Interviewer: How does a nanobody grip a surface where greasy side chains lie among acidic ones and exposed backbone? That is the problem at this site on a polymerase nucleotidyl transferase domain-containing protein from Alphaproteobacteria.

The target sequence, possibly just one domain, is: MTSRLAPVLDELRRAAPDLQRRGIVHAGVFGSVARGDERPDSDIDIVIEYDVERIGDILDLVTVADAIGGMVRRRLPGSRVDVADACMLRPPVRAAVQRDAVYAF

The starting nanobody is: EVQLVESGGGLVQPGGSLRLSCVGSGRLSDFIITGWYRQAPGQEPEFLARIIDSGTTRYADSVKGRFTISRDLAKSTVYLQMDYLKPEDTAVYYCNAPARYERNIAWGQGTQVTVSS

Modelled complex:
Amino acid sequence: MTSRLAPVLDELRRAAPDLQRRGIVHAGVFGSVARGDERPDSDIDIVIEYDVERIGDILDLVTVADAIGGMVRRRLPGSRVDVADACMLRPPVRAAVQRDAVYAF
Amino acid sequence: EVQLVESGGGLVQPGGSLRLSCVGSGRLSDFIITGWYRQAPGQEPEFLARIIDSGTTRYADSVKGRFTISRDLAKSTVYLQMDYLKPEDTAVYYCNAPARYERNIAWGQGTQVTVSS
């Protein structure tokens, strides 16, 4: 079974200049894909980090997250992609990100 | 699952004031951002204001100077003080504090604000 980690990281790295212009300071993969123990039907869990003080319209976070999900699904058709904002994580999810995340940038 | 309930709407004359409340069913301290939106019939939701856990606020230009967002973490409540109201402020007002990082932000029933003589 081929890991999905490298293709996802490649996609995030290719998008990094655009994402950084939009206020994203870090982006990475966490969860089972990052740990290397994913199943074929595992979600791809992506974490992004905004500069919290520069967040304006909360719906813009959804728009950027949707764009990231779309580009990853285009690279890996059929994948379920969850995009989480590190600044808005509940503590258990934040701990999982701190433990597992592999950052593209 | 966190649910938010808006209240404080009503009918007010132009130039009047209202204070809206947004009460969370969970702990608002678990979220670093809370915001207010409004939606008139047939229109997209309009961002109004948001507050982050540091207390820093931001406002849409359309309401800057007339609306003030604030919060009381002990009561799990976020407020929107609306002053010098105009007929064009008539809308259903919503708050959110997204617990999920997906496009599906849950919207409550909202609270109706009507500005009319």

Designer: It has to cover the hydrophobic groups while giving any polar group it buries a partner. All the structures and outcomes here are computational predictions, not observations. Numbering runs sequentially along each chain, with no antibody scheme. Every change is in the binder, and each mutant is compared with the parent sequence, the best design up to that point.

Interviewer: What happens with Arg50Asn and Thr56Ile, both in CDR2?

Designer: The modelled interface deteriorates. In the parent, Arg50 hydrogen-bonds to the backbone of target Glu53 and Ile55 and rests against target Ile58, while Thr56 hydrogen-bonds to Glu53. Asparagine has less reach and isoleucine has no hydroxyl, so either could be responsible. The mutant has no reliable pose to inspect.

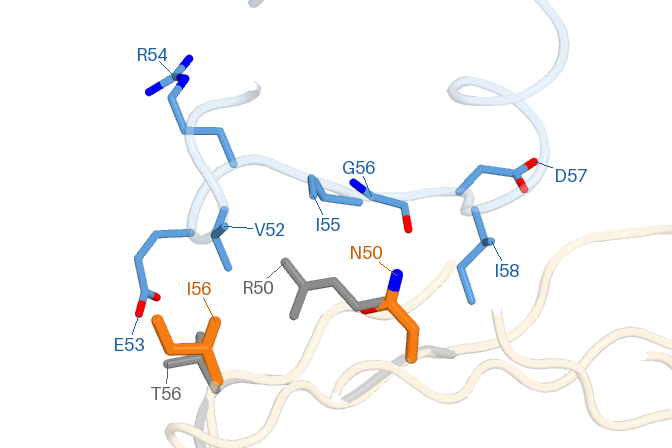
Arg50Asn and Thr56Ile overlaid on the parent pose near target Glu53, Ile55 and Ile58, with old side chains gray, new ones orange and target residues blue. Dashes in these pictures mark polar contacts in a single prediction; the discussion ignores those that don't recur across predictions.

Interviewer: And Gly35Phe in CDR1 with Arg58Asp in CDR2?

Designer: The modelled interface deteriorates here too. Gly35 only grazes target Ile58, and Arg58 donates a hydrogen bond to the backbone of target Glu53. A ring may not fit, and aspartate would bring negative charge near an acid, but the mutant's placement is too uncertain to tell.

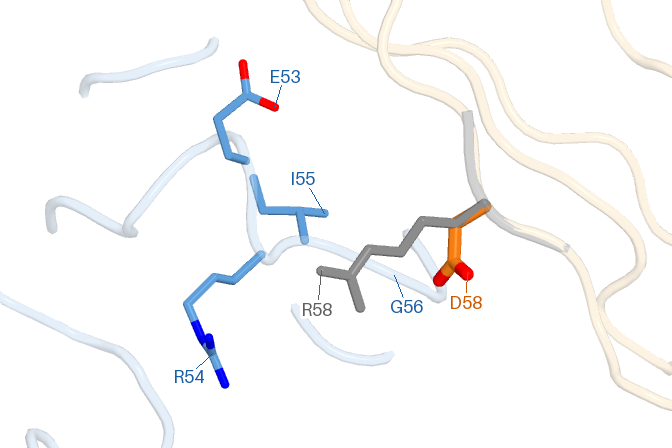
Arg58Asp overlaid on the parent pose beside target Glu53, Arg54 and Ile55.

Interviewer: What about Arg50Glu with Arg103Ile in CDR3?

Designer: Together they make the modelled interface deteriorate. Glutamate cannot donate Arg50's backbone hydrogen bonds, and isoleucine cannot form Arg103's salt bridge with target Asp66. Losing two positive charges probably suits this acidic surface poorly, though no dependable pose emerges.

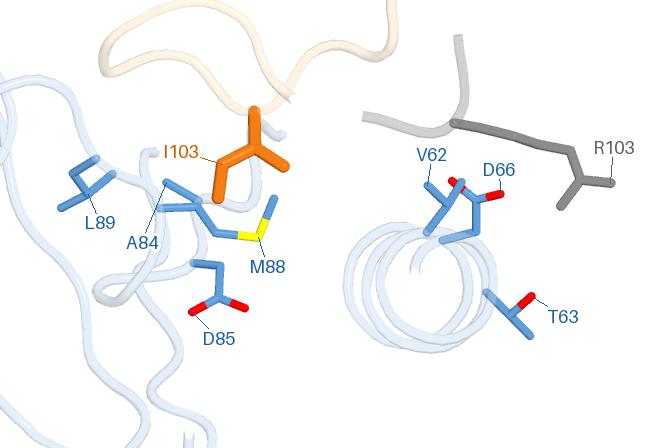
Arg103Ile overlaid on the parent pose near target Val62, Asp66 and Met88.

Interviewer: How does Arg50His with Ile52Ala fare?

Designer: The result is a deterioration of the modelled interface. Histidine is shorter than arginine and mostly neutral, and alanine removes much of the side chain that Ile52 lays against target Val52 and Glu53. Either may matter, and the new contacts are unresolved.

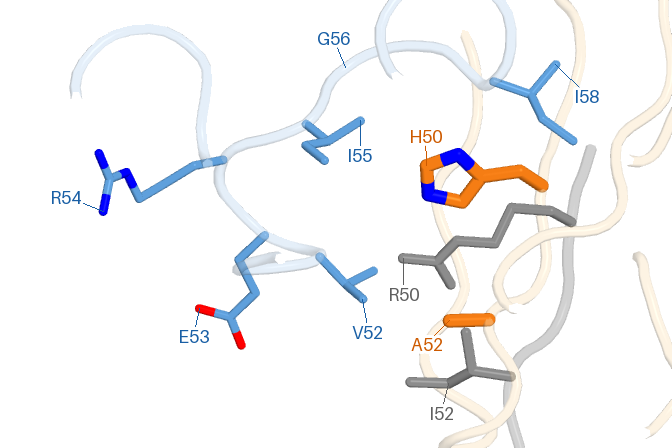
Arg50His and Ile52Ala beside target Val52, Glu53 and Ile55.

Interviewer: What does Ser54Tyr do on its own, in CDR2?

Designer: It causes the modelled interface to deteriorate. Ser54 hydrogen-bonds to target Glu53. Tyrosine also has a hydroxyl, but holds it much farther from the backbone, so I infer that the geometry no longer suits. There is no trustworthy pose to confirm that.

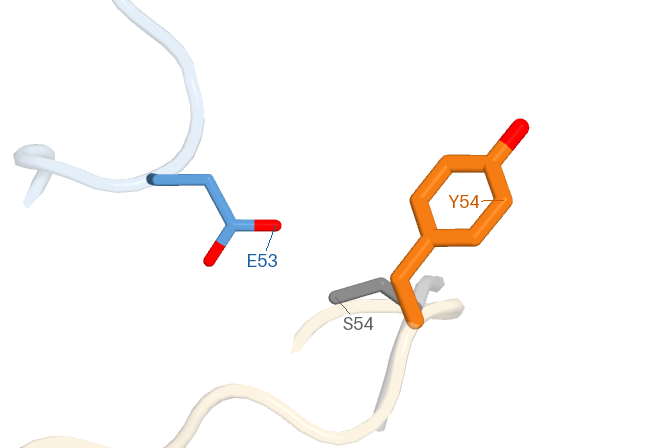
Ser54Tyr overlaid on the parent pose next to target Glu53.

Interviewer: Suppose Ser54Arg is paired with Ile32Phe in CDR1?

Designer: Again the modelled interface deteriorates. Ile32 sits against target Cys87 and Met88, where a ring might crowd. Arginine complements the charge of target Glu53 but may be too long to replace serine. With the pose uncertain, I cannot separate the two.

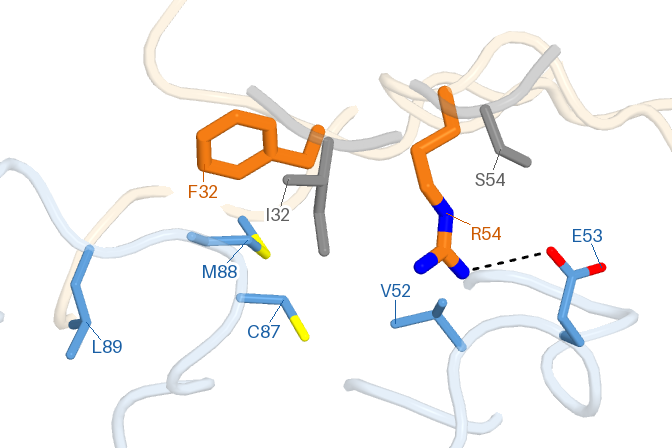
Ile32Phe and Ser54Arg with target Glu53, Cys87 and Met88.

Interviewer: What comes of Asp30Ser in CDR1 with Thr56Ser?

Designer: The modelled interface improves, and this mutant becomes the parent sequence. Position 30 has no lasting target contact before or after, Ser56 keeps the hydrogen bond to target Glu53, and Ile32 loses contact with target Met88. Those contacts don't explain the gain. Shedding a negative charge may help, but neither change is tested alone.

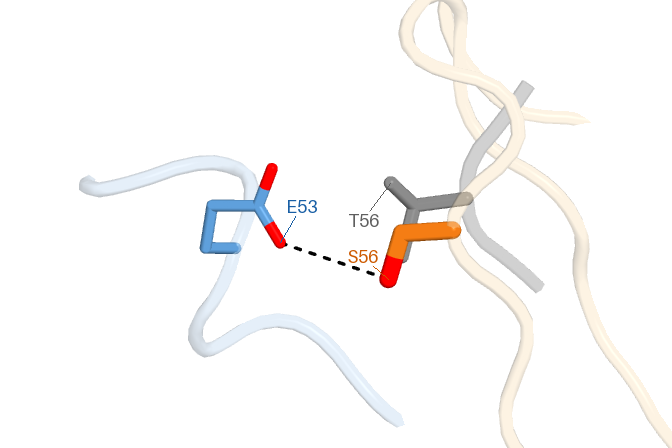
Thr56Ser beside target Glu53.

Interviewer: What about Pro98Lys in CDR3?

Designer: The modelled interface improves greatly, so Lys98 is carried forward. Proline lay against target Ile58 and Met88. Lysine gives up Met88, keeps Ile58 and adds a salt bridge to target Asp85. Its hydrocarbon stem and charged tip seem well matched to a greasy patch beside an acid.

Elsewhere, binder Tyr101 gains a backbone-to-backbone hydrogen bond with target Cys87, Ile33 meets target Val52, and Tyr37 meets target Ile58, while Ile105 leaves target Leu59. Removing proline may also let the loop resettle.

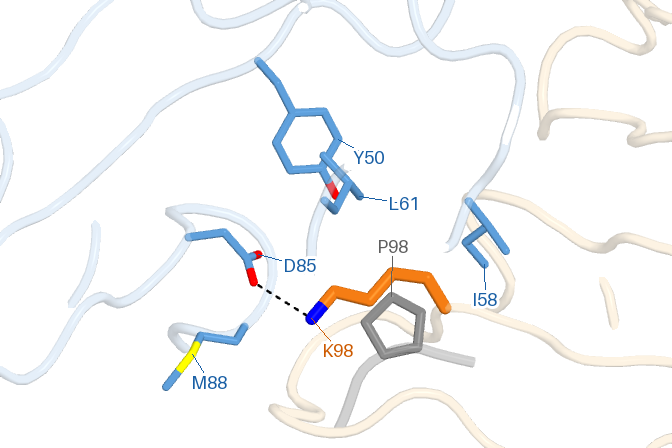
Pro98Lys among target Ile58, Asp85 and Met88.

Interviewer: And Ile33Trp in CDR1 with Arg58Tyr?

Designer: The modelled interface deteriorates sharply. Ile33 nestles among target Val52, Ile55 and Ile58, where tryptophan may be too bulky. Tyrosine may also fail to reproduce Arg58's hydrogen bond to the target Glu53 backbone. The mutant cannot be placed with confidence, so both remain suspects.

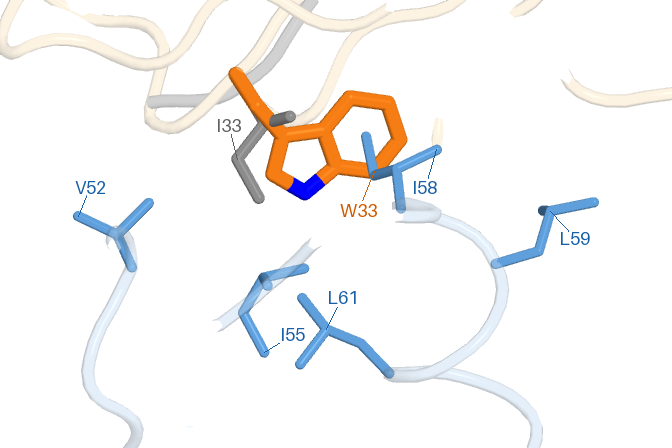
Ile33Trp overlaid on the parent pose among target Val52, Ile55 and Ile58.

Interviewer: How about Ser54Gly with Arg103Tyr?

Designer: With this pair, the modelled interface deteriorates. Glycine loses the hydrogen bond to target Glu53. In the current parent, Arg103 forms a salt bridge with target Asp82, hydrogen-bonds to the backbone of target Val83 and leans on target Met88. Tyrosine keeps only the Met88 contact. Both changes remove polar links, and either could account for the result.

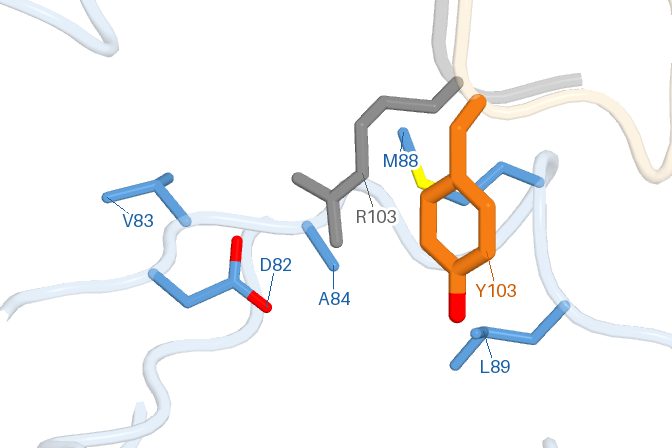
Arg103Tyr near target Asp82, Val83 and Met88.

Interviewer: What does Ile52Val do?

Designer: The modelled interface holds about level, and the parent sequence stays. The smaller side chain still touches target Val52 but no longer reaches target Glu53. That extra contact appears dispensable when a branched hydrophobic residue remains.

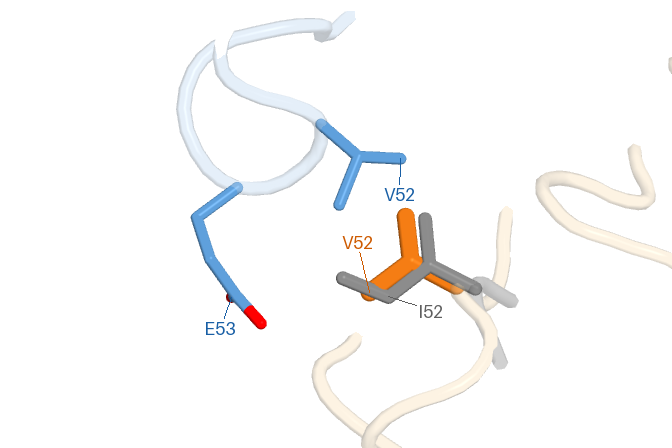
Ile52Val beside target Val52 and Glu53.

Interviewer: And Lys98Arg combined with Arg103Tyr?

Designer: There is a large deterioration in the modelled interface. Arg98 keeps the salt bridge to target Asp85 and the contact with target Ile58, and adds target Leu61 and Met88. However, Tyr103 has no steady contact, binder Ile32 loses target Cys87, and Ile33 loses target Val52 and Ile55. The larger arginine may displace its neighbours, but the loss of Arg103 prevents a verdict on it alone.

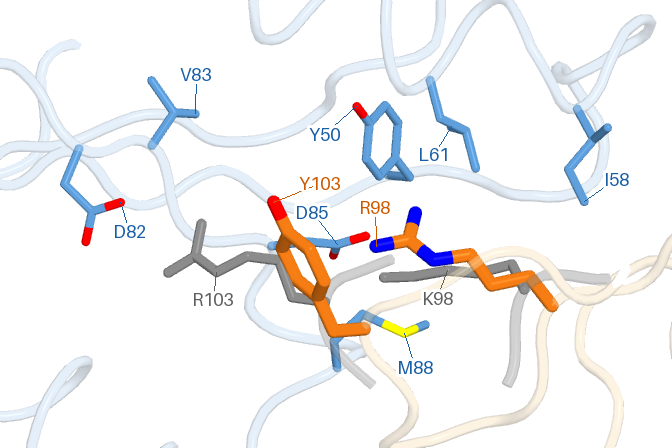
Lys98Arg and Arg103Tyr near target Ile58, Asp82, Asp85 and Met88.

Interviewer: What is the effect of Glu102Asn in CDR3?

Designer: The modelled interface deteriorates. Both residues merely brush target Met88, but neighbouring Arg103 loses its hydrogen bond to the target Val83 backbone. Glu102 may help position that arginine, so removing an acid is not automatically useful, even against an acidic target.

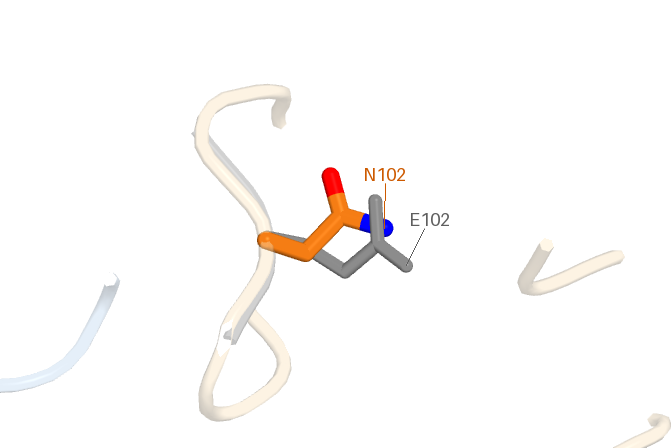
Glu102Asn, with no target residue close enough to be drawn.

Interviewer: What about Arg50Trp alone?

Designer: That change makes the modelled interface deteriorate. Tryptophan keeps the hydrogen bond to the backbone of target Ile55, but loses the one to target Glu53 and the parent's contact with target Gly56. Binder Ser54 also loses Glu53, Ile33 loses Ile55, and framework Phe47 loses Gly56. Arginine's long reach and multiple donors seem hard to replace, which fits the asparagine, glutamate and histidine mutants too.

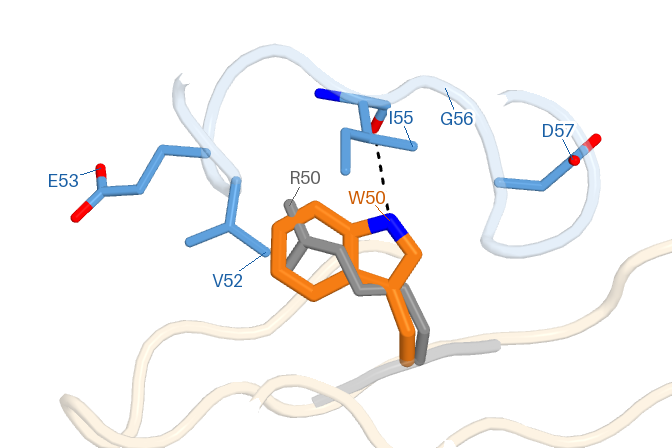
Arg50Trp beside target Glu53, Ile55 and Gly56.

Interviewer: How does Ile105Phe in CDR3 turn out?

Designer: The modelled interface deteriorates severely. Phenylalanine retains isoleucine's contacts with target Ile58 and Val62 and adds target Leu61, while binder Lys98 loses Ile58. The contacts alone don't explain so large a drop. A rigid ring may fit awkwardly against this helix despite touching more of it.

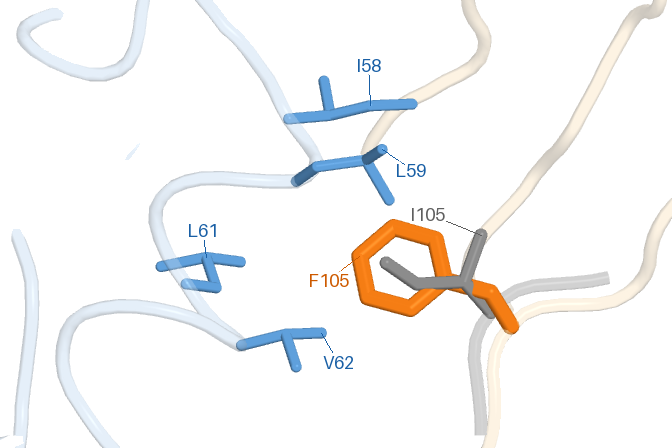
Ile105Phe against target Ile58, Leu61 and Val62.

Interviewer: And Asn96Tyr, near the base of CDR3?

Designer: For this mutant, the modelled interface deteriorates. Asparagine only skims target Ile58 and Leu59. Tyrosine presses against Ile58, but binder Ile33 and Lys98 both lose it, suggesting that the ring competes for surface already covered.

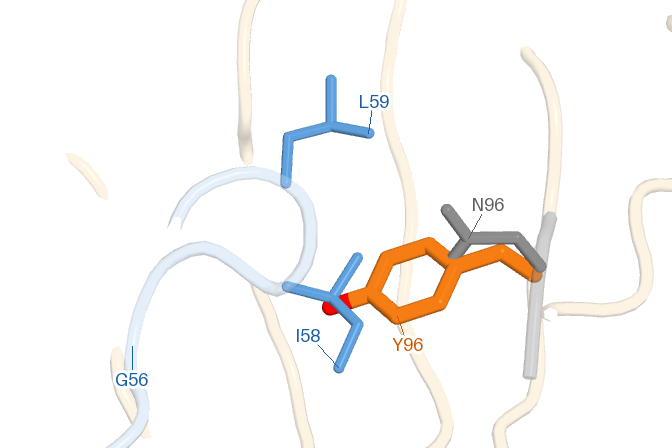
Asn96Tyr near target Gly56, Ile58 and Leu59.

Interviewer: What follows from Tyr101Val with Ile105His, both in CDR3?

Designer: A steep deterioration of the modelled interface follows. Tyr101 spreads across target Leu89, Arg90 and Pro91, besides its backbone bond to target Cys87, and valine offers much less surface. Histidine puts a polar ring where isoleucine meets target Ile58 and Val62. Both are plausible costs, but no convincing pose is available.

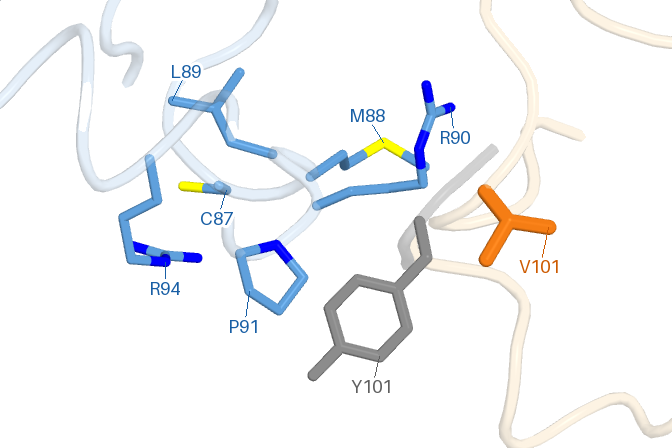
Tyr101Val overlaid on the parent pose near target Cys87, Leu89, Arg90 and Pro91.

Interviewer: What does Ser56His do?

Designer: It leaves the modelled interface essentially unchanged, so the parent keeps serine. Histidine preserves the hydrogen bond to target Glu53 and also lies against that residue. The position seems tolerant of size when a donor remains.

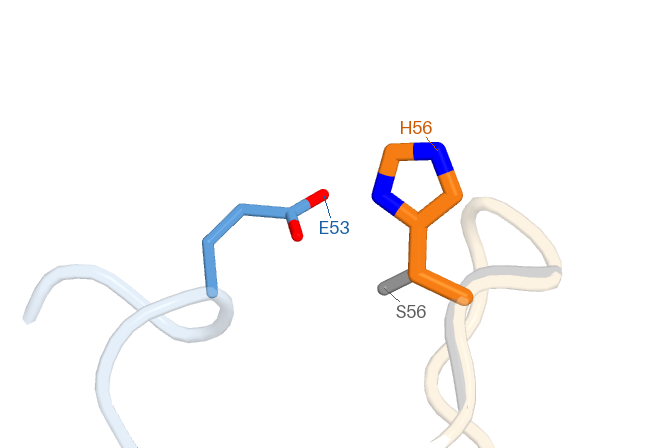
Ser56His next to target Glu53.

Interviewer: And Ile33Met with Ile105Leu?

Designer: The modelled interface improves, and both changes are kept. Met33 holds target Ile55 and Ile58 but lets go of target Val52, while Leu105 still meets target Ile58 and Val62. Binder Arg50 gains contact with Ile58 as Tyr37 and Lys98 lose it. These similarly sized hydrophobic residues may fit more comfortably, but the contacts don't establish why, or which change helps.

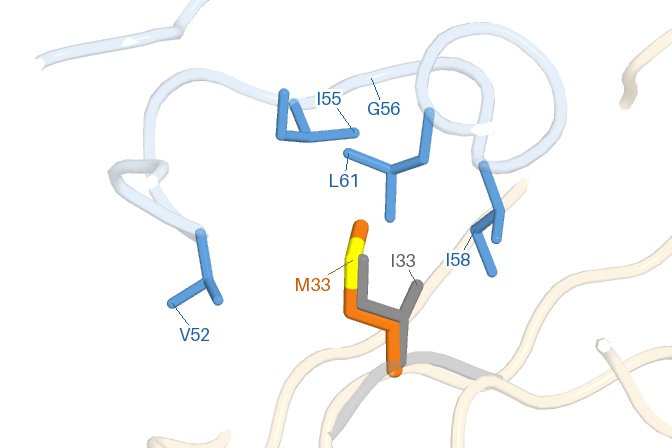
Ile33Met among target Val52, Ile55 and Ile58.

Interviewer: Which design is best overall?

Designer: That last mutant, carrying Asp30Ser, Ile33Met, Thr56Ser, Pro98Lys and Ile105Leu. Its modelled interface is confidently predicted and greatly improved over the start.

Its sequence is: EVQLVESGGGLVQPGGSLRLSCVGSGRLSSFIMTGWYRQAPGQEPEFLARIIDSGSTRYADSVKGRFTISRDLAKSTVYLQMDYLKPEDTAVYYCNAKARYERNLAWGQGTQVTVSS

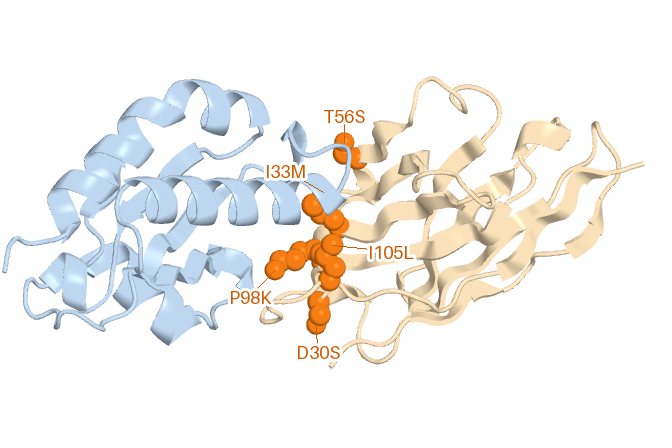
The whole final complex, with the target pale blue, the binder pale orange and side chains that differ from the start as orange spheres.

Interviewer: So what does this target want from a binder?

Designer: The predictions favor long positive side chains reaching its acids and backbone: Lys98 for target Asp85, Arg103 for target Asp82 and Val83, and Arg50 and Arg58 for the target backbone around Glu53. Lys98 is the clearest single gain. Glu53 also takes hydrogen bonds from a small serine at binder position 54 and a more adaptable donor at 56.

For the hydrophobic patch around target Ile55, Ile58 and Val62, they favor medium-sized, nonaromatic residues such as Met33 and Leu105, with isoleucine or valine at binder position 52 against target Val52. Tyr101 covers target Leu89 to Pro91. Framework Tyr37, Phe47 and Trp107 cover target Gly56 to Leu59, although their importance is untested.

The predictions argue against replacing the interface arginines, disturbing Glu102, or adding aromatic bulk at binder positions 50, 54, 96 and 105. Touching more of the target is no advantage in itself, particularly when neighbouring residues lose their hold.